# Side-chain changes in a nanobody directed at a Bacillota nucleotidyltransferase domain-containing protein

This site sets arginines and a glutamate beside exposed aromatic and aliphatic side chains, so a binder faces the problem of covering nonpolar surface while accommodating nearby charges. The target is a nucleotidyltransferase domain-containing protein from Bacillota (possibly one domain of it), and the binder is a nanobody. All structures here are predicted, and all shifts in binding are computed from them rather than measured.

Target sequence: MKLTRLEQEVLNQFVSHLGQVCPKQIRSVILYGSKARGDSTPDSDLDILLLVKDRRQIDRDKIYDFILDAELEHSIDISLSIYDAKEFDRMTRWQIPFAANVARDGEVLWRV

Starting nanobody: EVQLVESGGGLVQAGGSLRLSCVASGITELSENMAWYRQPPGNERDWVATILFESPTYADSVKGRFTVSRDNAKNTLYLQMNSLEPEDTATYYCWDFRHDIWGQGTLVTVSS

Numbering is sequential along each chain and follows no antibody scheme. In the starting design, CDR1 residue E32 forms a salt bridge with target R55, while CDR2 residues L52 and F53 both lie against target Y83. In CDR3, W95 rests on target R90 and W94, F97 covers target M91 and I96, and D100 pairs with target R90. Each variant makes one or two changes to the incumbent, the best nanobody so far.

(1) E32→M/F97→Y is predicted to weaken binding greatly. E32 loses the charge that pairs with target R55, and the ring lying on target M91 and I96 gains a hydroxyl. No reliable complex is predicted, and the two effects cannot be separated here.

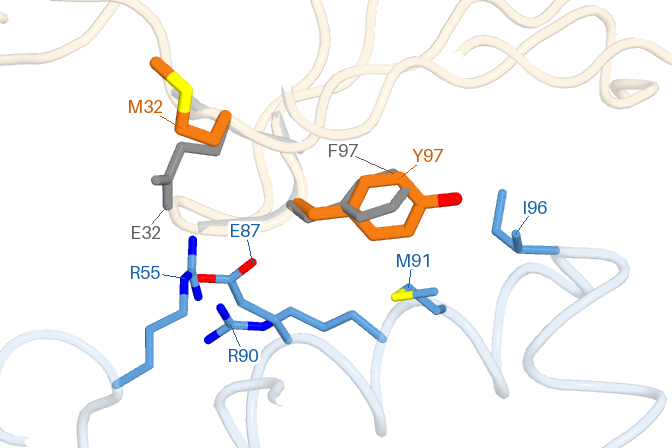
E32→M/F97→Y laid onto the incumbent's pose, with old side chains in gray, new ones in orange and target R55, M91 and I96 in blue. Here and below, any dashes link polar atoms that lie close in one sampled model; the discussion ignores those that don't recur across predictions.

(2) F53→W sends computed binding sharply down. The phenylalanine sits against target R55 and Y83, whereas the tryptophan variant cannot be placed with confidence. The larger indole may not fit this space.

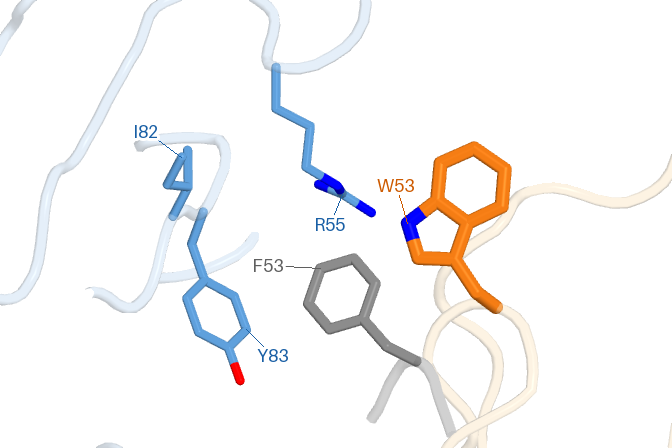
F53→W beside target R55, I82 and Y83.

(3) The D100→Y variant is expected to be a much weaker binder. A bulky, neutral ring replaces the carboxylate that pairs with target R90, and the binding geometry becomes uncertain. Loss of the salt bridge is a plausible cause.

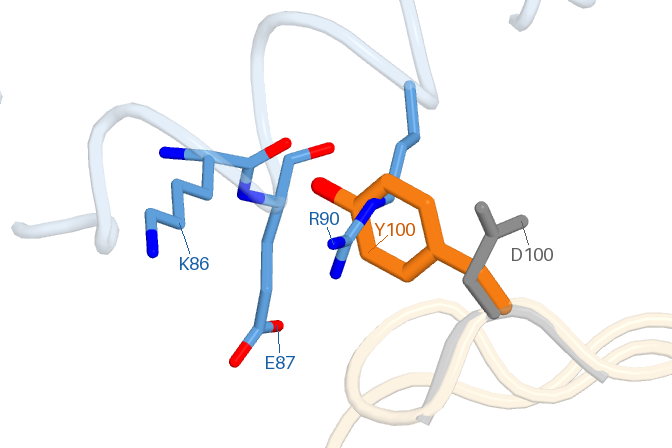
D100→Y overlaid on the incumbent's pose near target K86, E87 and R90.

(4) With E32→L, computed binding goes down steeply. Leucine cannot form the glutamate's salt bridge with target R55, and no dependable pose emerges. Because this change is made alone, it suggests that the charge pair helps hold CDR1 on the target.

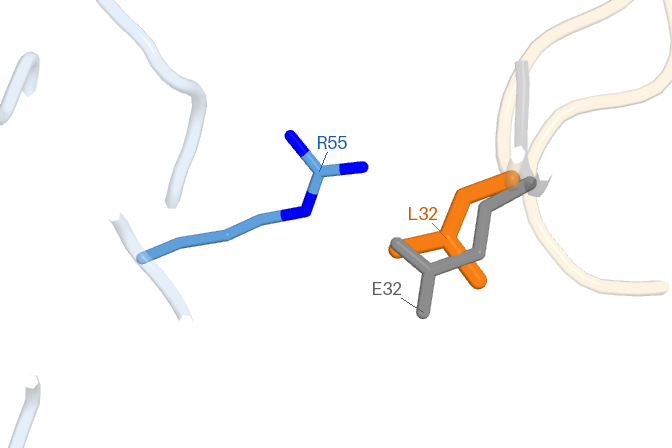
E32→L overlaid on the incumbent's pose near target R55.

(5) F97→T/D100→G is predicted to weaken binding by a wide margin. The pair removes both the ring covering target M91 and I96 and the acid facing target R90. The resulting complex is too uncertain to show which loss matters more.

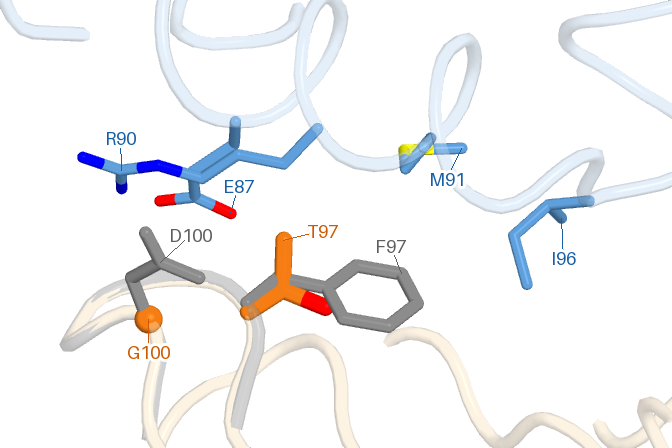
F97→T/D100→G superimposed on the incumbent's pose with target R90, M91 and I96.

(6) The E54→S/F97→L variant is expected to be a much stronger binder and becomes the incumbent. L97 keeps the backbone hydrogen bond to target R90 and the contact with target M91, but not that with target I96. In the framework, R45 gains a contact with target W94, and Y37 loses one with target I96. Binder position 54 has no steady target partner before or after. These contacts do not readily explain the gain, and neither change can be credited alone.

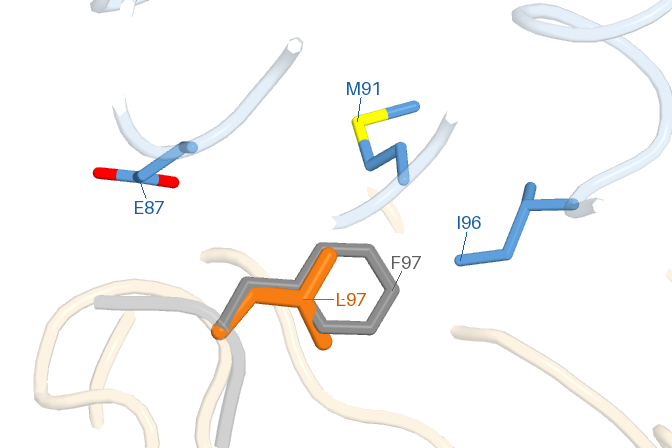
F97→L beside target E87, M91 and I96.

(7) F53→L is predicted to weaken binding. Leucine still meets target Y83 but gives up the packing against target R55, and binder R98 no longer packs against target E87. A flat phenyl ring probably suits the arginine better than a branched chain does. Together with variant 2, this points to a narrow preference in size and shape.

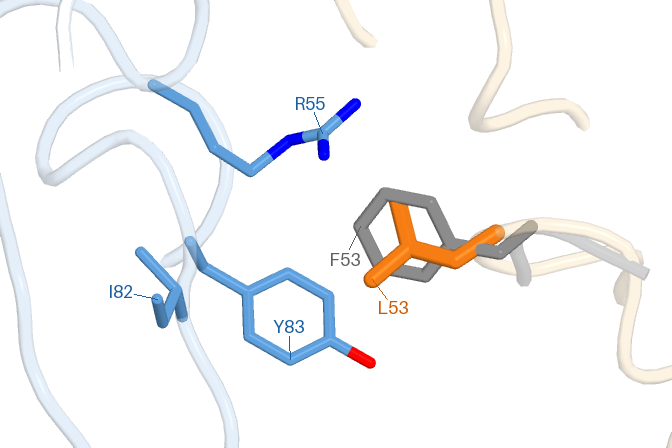
F53→L beside target R55, I82 and Y83.

(8) R98→G/H99→T leaves computed binding about level, and the incumbent is retained. Glycine keeps the backbone hydrogen bond to target R90. It loses the arginine's packing and its salt bridges with target D84 and E87, but also removes a positive charge from beside target R55 and R56, so the effects may cancel. Binder residue 99 only grazes target R90 in either form.

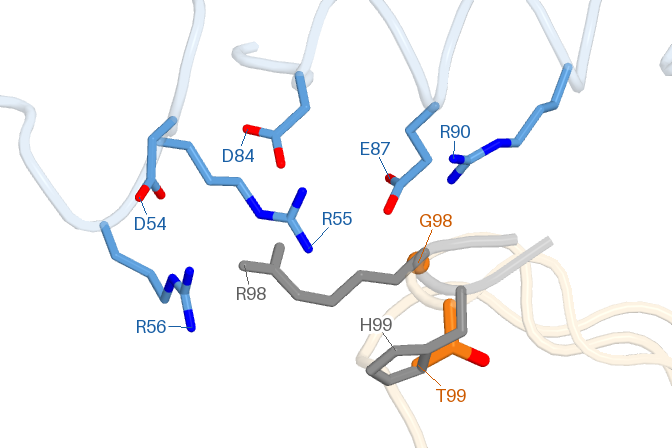
R98→G/H99→T among target R55, R56, D84, E87 and R90.

(9) D100→G brings computed binding far down. Glycine has no side chain to pack or pair with target R90, and the nanobody finds no well-defined placement. This isolates one of the changes in variant 5 and supports an anchoring role for the aspartate.

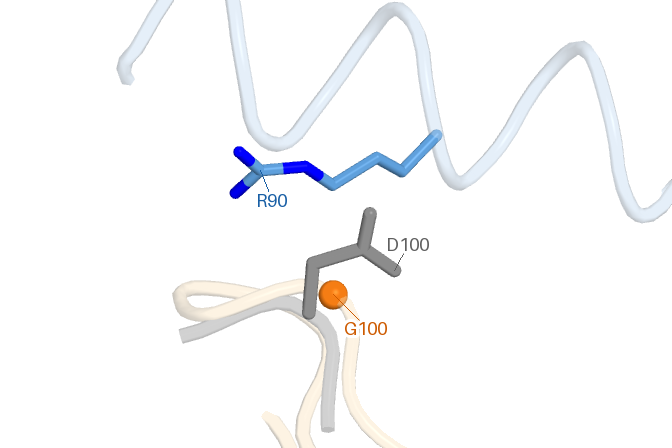
D100→G overlaid on the incumbent's pose near target R90.

(10) D100→E is predicted to weaken binding severely. The negative charge that pairs with target R90 is preserved, yet no reliable complex results. One extra methylene may misplace the carboxylate, which would mean that reach matters as well as charge.

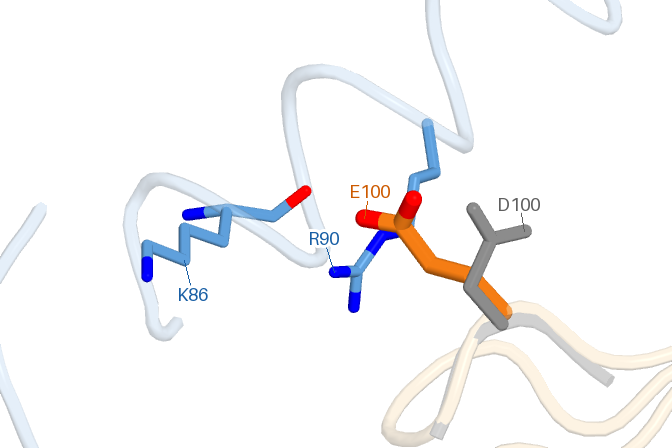
D100→E superimposed on the incumbent's pose with target K86 and R90.

(11) With W95→Y, computed binding goes up, and the variant becomes the incumbent. Tyrosine lies against target R90 and W94 as tryptophan does, while binder L97 gains packing with target R90 and I96. The smaller ring may let CDR3 settle closer without sacrificing an aromatic face.

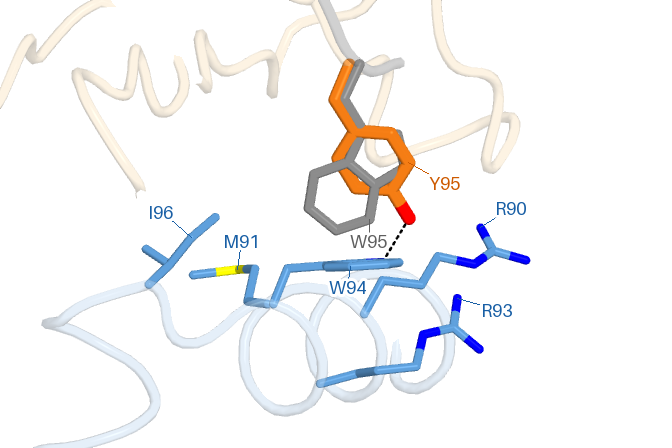
W95→Y among target R90, M91, R93, W94 and I96.

(12) The E32→L/L52→F variant is expected to be a far weaker binder. It removes the salt bridge to target R55 and enlarges a leucine nestled among target Y83, M91 and F98, leaving no trustworthy pose. Since E32→L is already damaging alone, little can be inferred about phenylalanine at position 52.

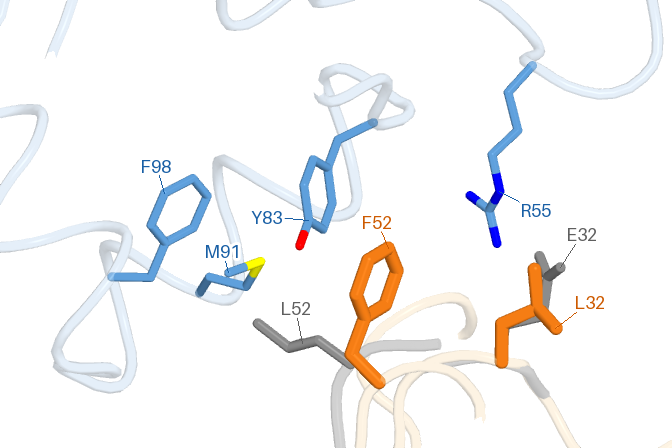
E32→L/L52→F laid onto the incumbent's pose with target R55, Y83, M91 and F98.

(13) L52→T lowers computed binding. Leucine touches target Y83, M91 and F98, whereas threonine merely brushes the first of these. Binder F53 also loses target Y83 and binder R98 stops packing against target R56, although framework W47 picks up target I96. The shorter, more polar side chain seems to leave this hydrophobic patch underfilled.

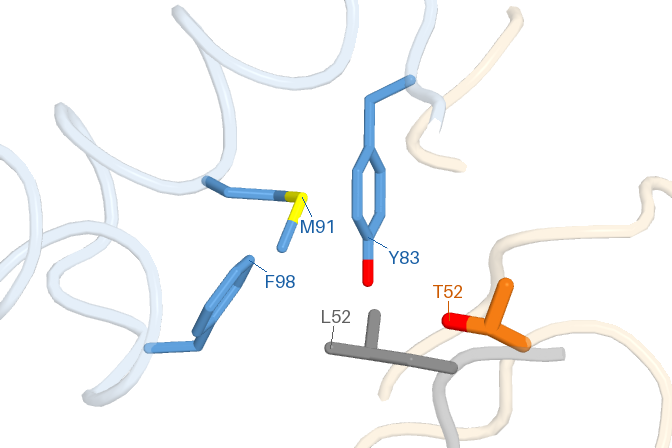
L52→T beside target Y83, M91 and F98.

(14) F53→Y/Y95→E is predicted to weaken binding greatly. One change adds a hydroxyl to the ring on target R55 and Y83, and the other puts an acid in place of the ring on target R90 and W94. The predicted arrangement is too doubtful to assign new contacts or divide the loss.

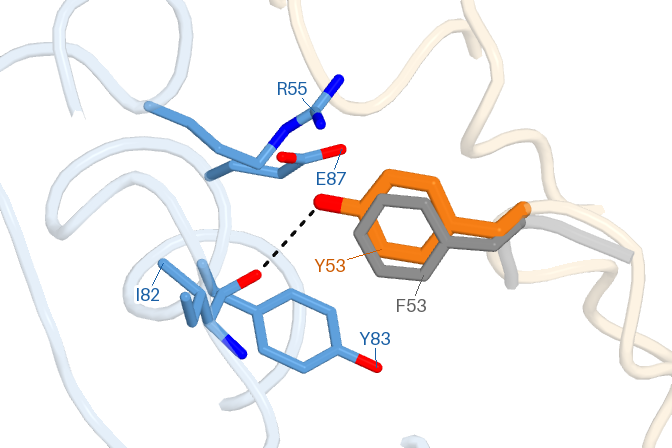
F53→Y beside target R55, I82, Y83 and E87.

(15) With F53→Y/Y95→T, computed binding falls sharply. Y53 retains the packing against target R55 and Y83 and adds a hydrogen bond to target E87. T95, however, loses hold of target R90 and W94, and binder L97 loses target M91. The contacts implicate the missing ring at position 95, although neither change is tested alone.

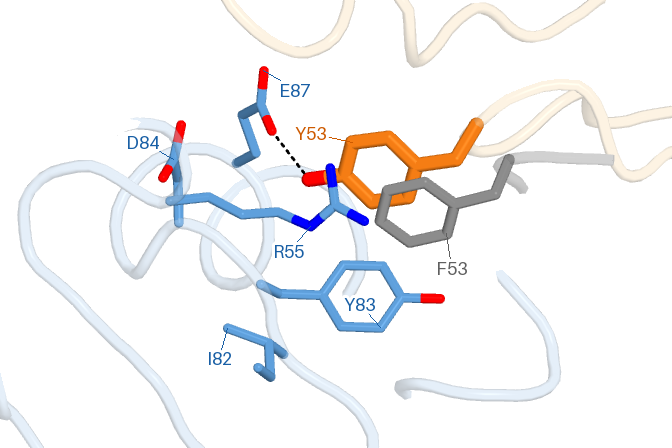
F53→Y among target R55, Y83, D84 and E87.

(16) The L52→P/R98→A variant is expected to be a much weaker binder. Proline keeps none of the leucine's contacts with target Y83, M91 and F98, and binder W47 replaces binder T50 against target I96. A98 retains only the backbone hydrogen bond to target R90. Because variant 8 tolerates losing the arginine, proline is the likelier cause.

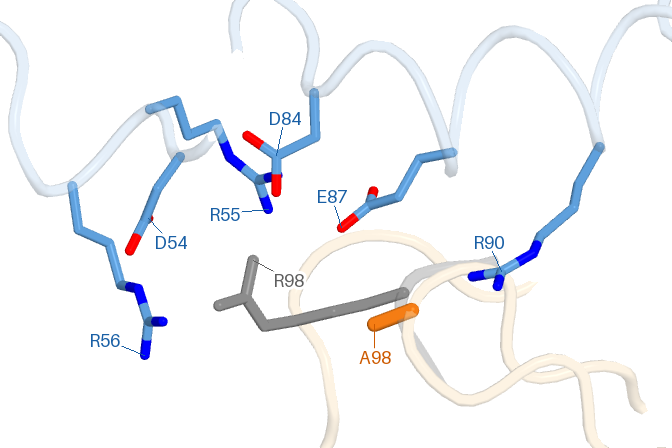
R98→A among target R55, R56, D84, E87 and R90.

(17) L97→F/D100→Y drives computed binding far down. The starting ring returns where leucine contacts target R90, M91 and I96, and the aspartate, which now bridges both target R90 and R93, is removed. No credible pose is found. Given variant 3, D100→Y could suffice for the loss, so this does not rank phenylalanine against leucine.

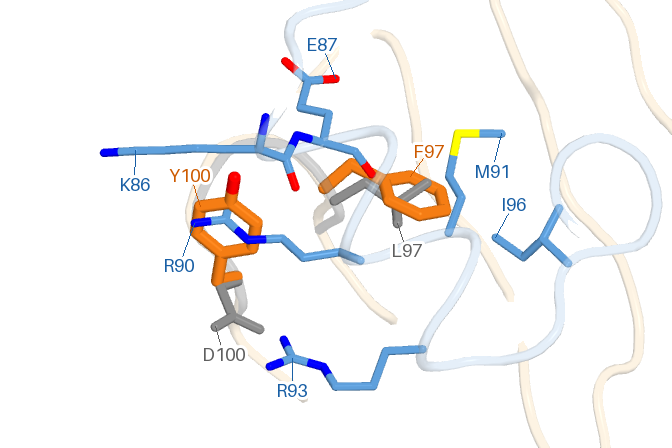
L97→F/D100→Y overlaid on the incumbent's pose with target R90, M91, R93 and I96.

(18) D100→G, made this time alongside the incumbent's Y95, is predicted to weaken binding severely. Glycine cannot form the salt bridges to target R90 and R93, and the complex is again poorly defined. The added CDR3 packing from variant 11 apparently does not make the aspartate dispensable.

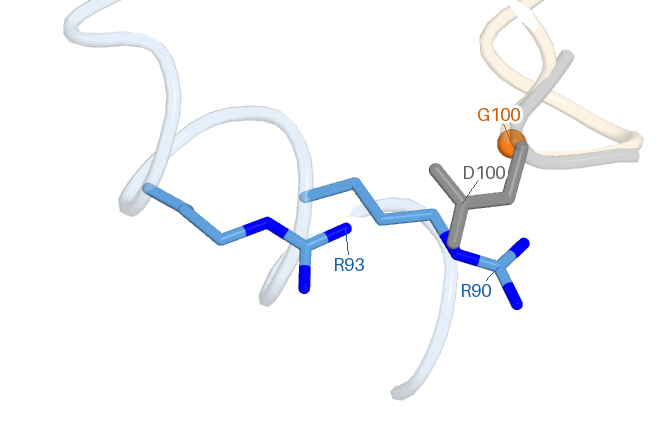
D100→G superimposed on the incumbent's pose with target R90 and R93.

(19) The E32→W/Y95→Q variant is expected to be a far weaker binder. It removes the acid paired with target R55 and the ring lying on target R90 and W94, and it cannot be positioned reliably. Either loss could contribute, as could the bulk of tryptophan.

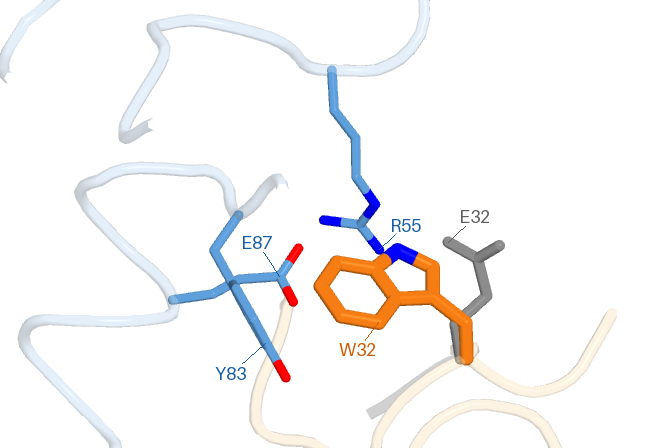
E32→W laid onto the incumbent's pose near target R55, Y83 and E87.

The best design overall is variant 11, which carries E54→S/W95→Y/F97→L. It is expected to be a much stronger binder than the starting nanobody, and its interface is predicted with confidence.

Final nanobody: EVQLVESGGGLVQAGGSLRLSCVASGITELSENMAWYRQPPGNERDWVATILFSSPTYADSVKGRFTVSRDNAKNTLYLQMNSLEPEDTATYYCYDLRHDIWGQGTLVTVSS

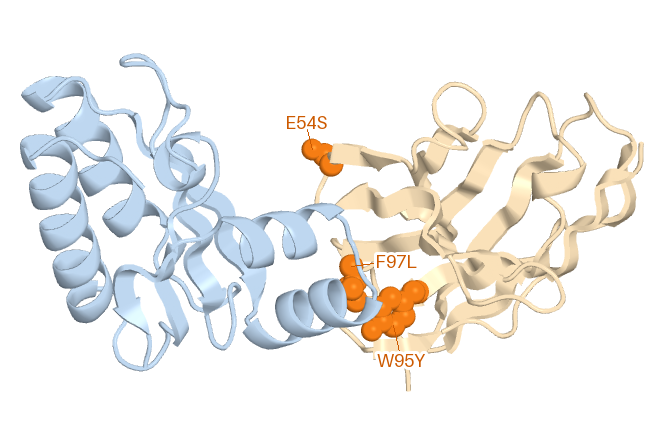
The whole final complex, with the target in pale blue, the nanobody in pale orange and the side chains of E54→S/W95→Y/F97→L as orange spheres.

The predictions favor a binder that meets the target's arginines with two acids, E32 for target R55 and D100 for target R90 and R93. Every variant that alters either has far weaker computed binding, and at position 100 even glutamate is no substitute.

For packing, they favor leucine at 52 against target Y83, M91 and F98, phenylalanine at 53 against target R55 and Y83, and tyrosine over tryptophan at 95 against target R90 and W94. Leucine at 97 covers target M91 and I96, though its predicted benefit is seen only together with serine at 54. Binder N33 hydrogen-bonds to target E87, and binder Y37, W47, T50 and W102 cover target W94, I96 and P97, but none of these is varied. At position 98, the backbone hydrogen bond persists without the arginine side chain, which appears optional.

The changes to avoid, on these predictions, are removing either acid, shortening L52 to a polar residue, and exchanging F53 for tryptophan or leucine. Proline at 52 and nonaromatic residues at 95 also look unfavorable, although that evidence comes only from paired changes.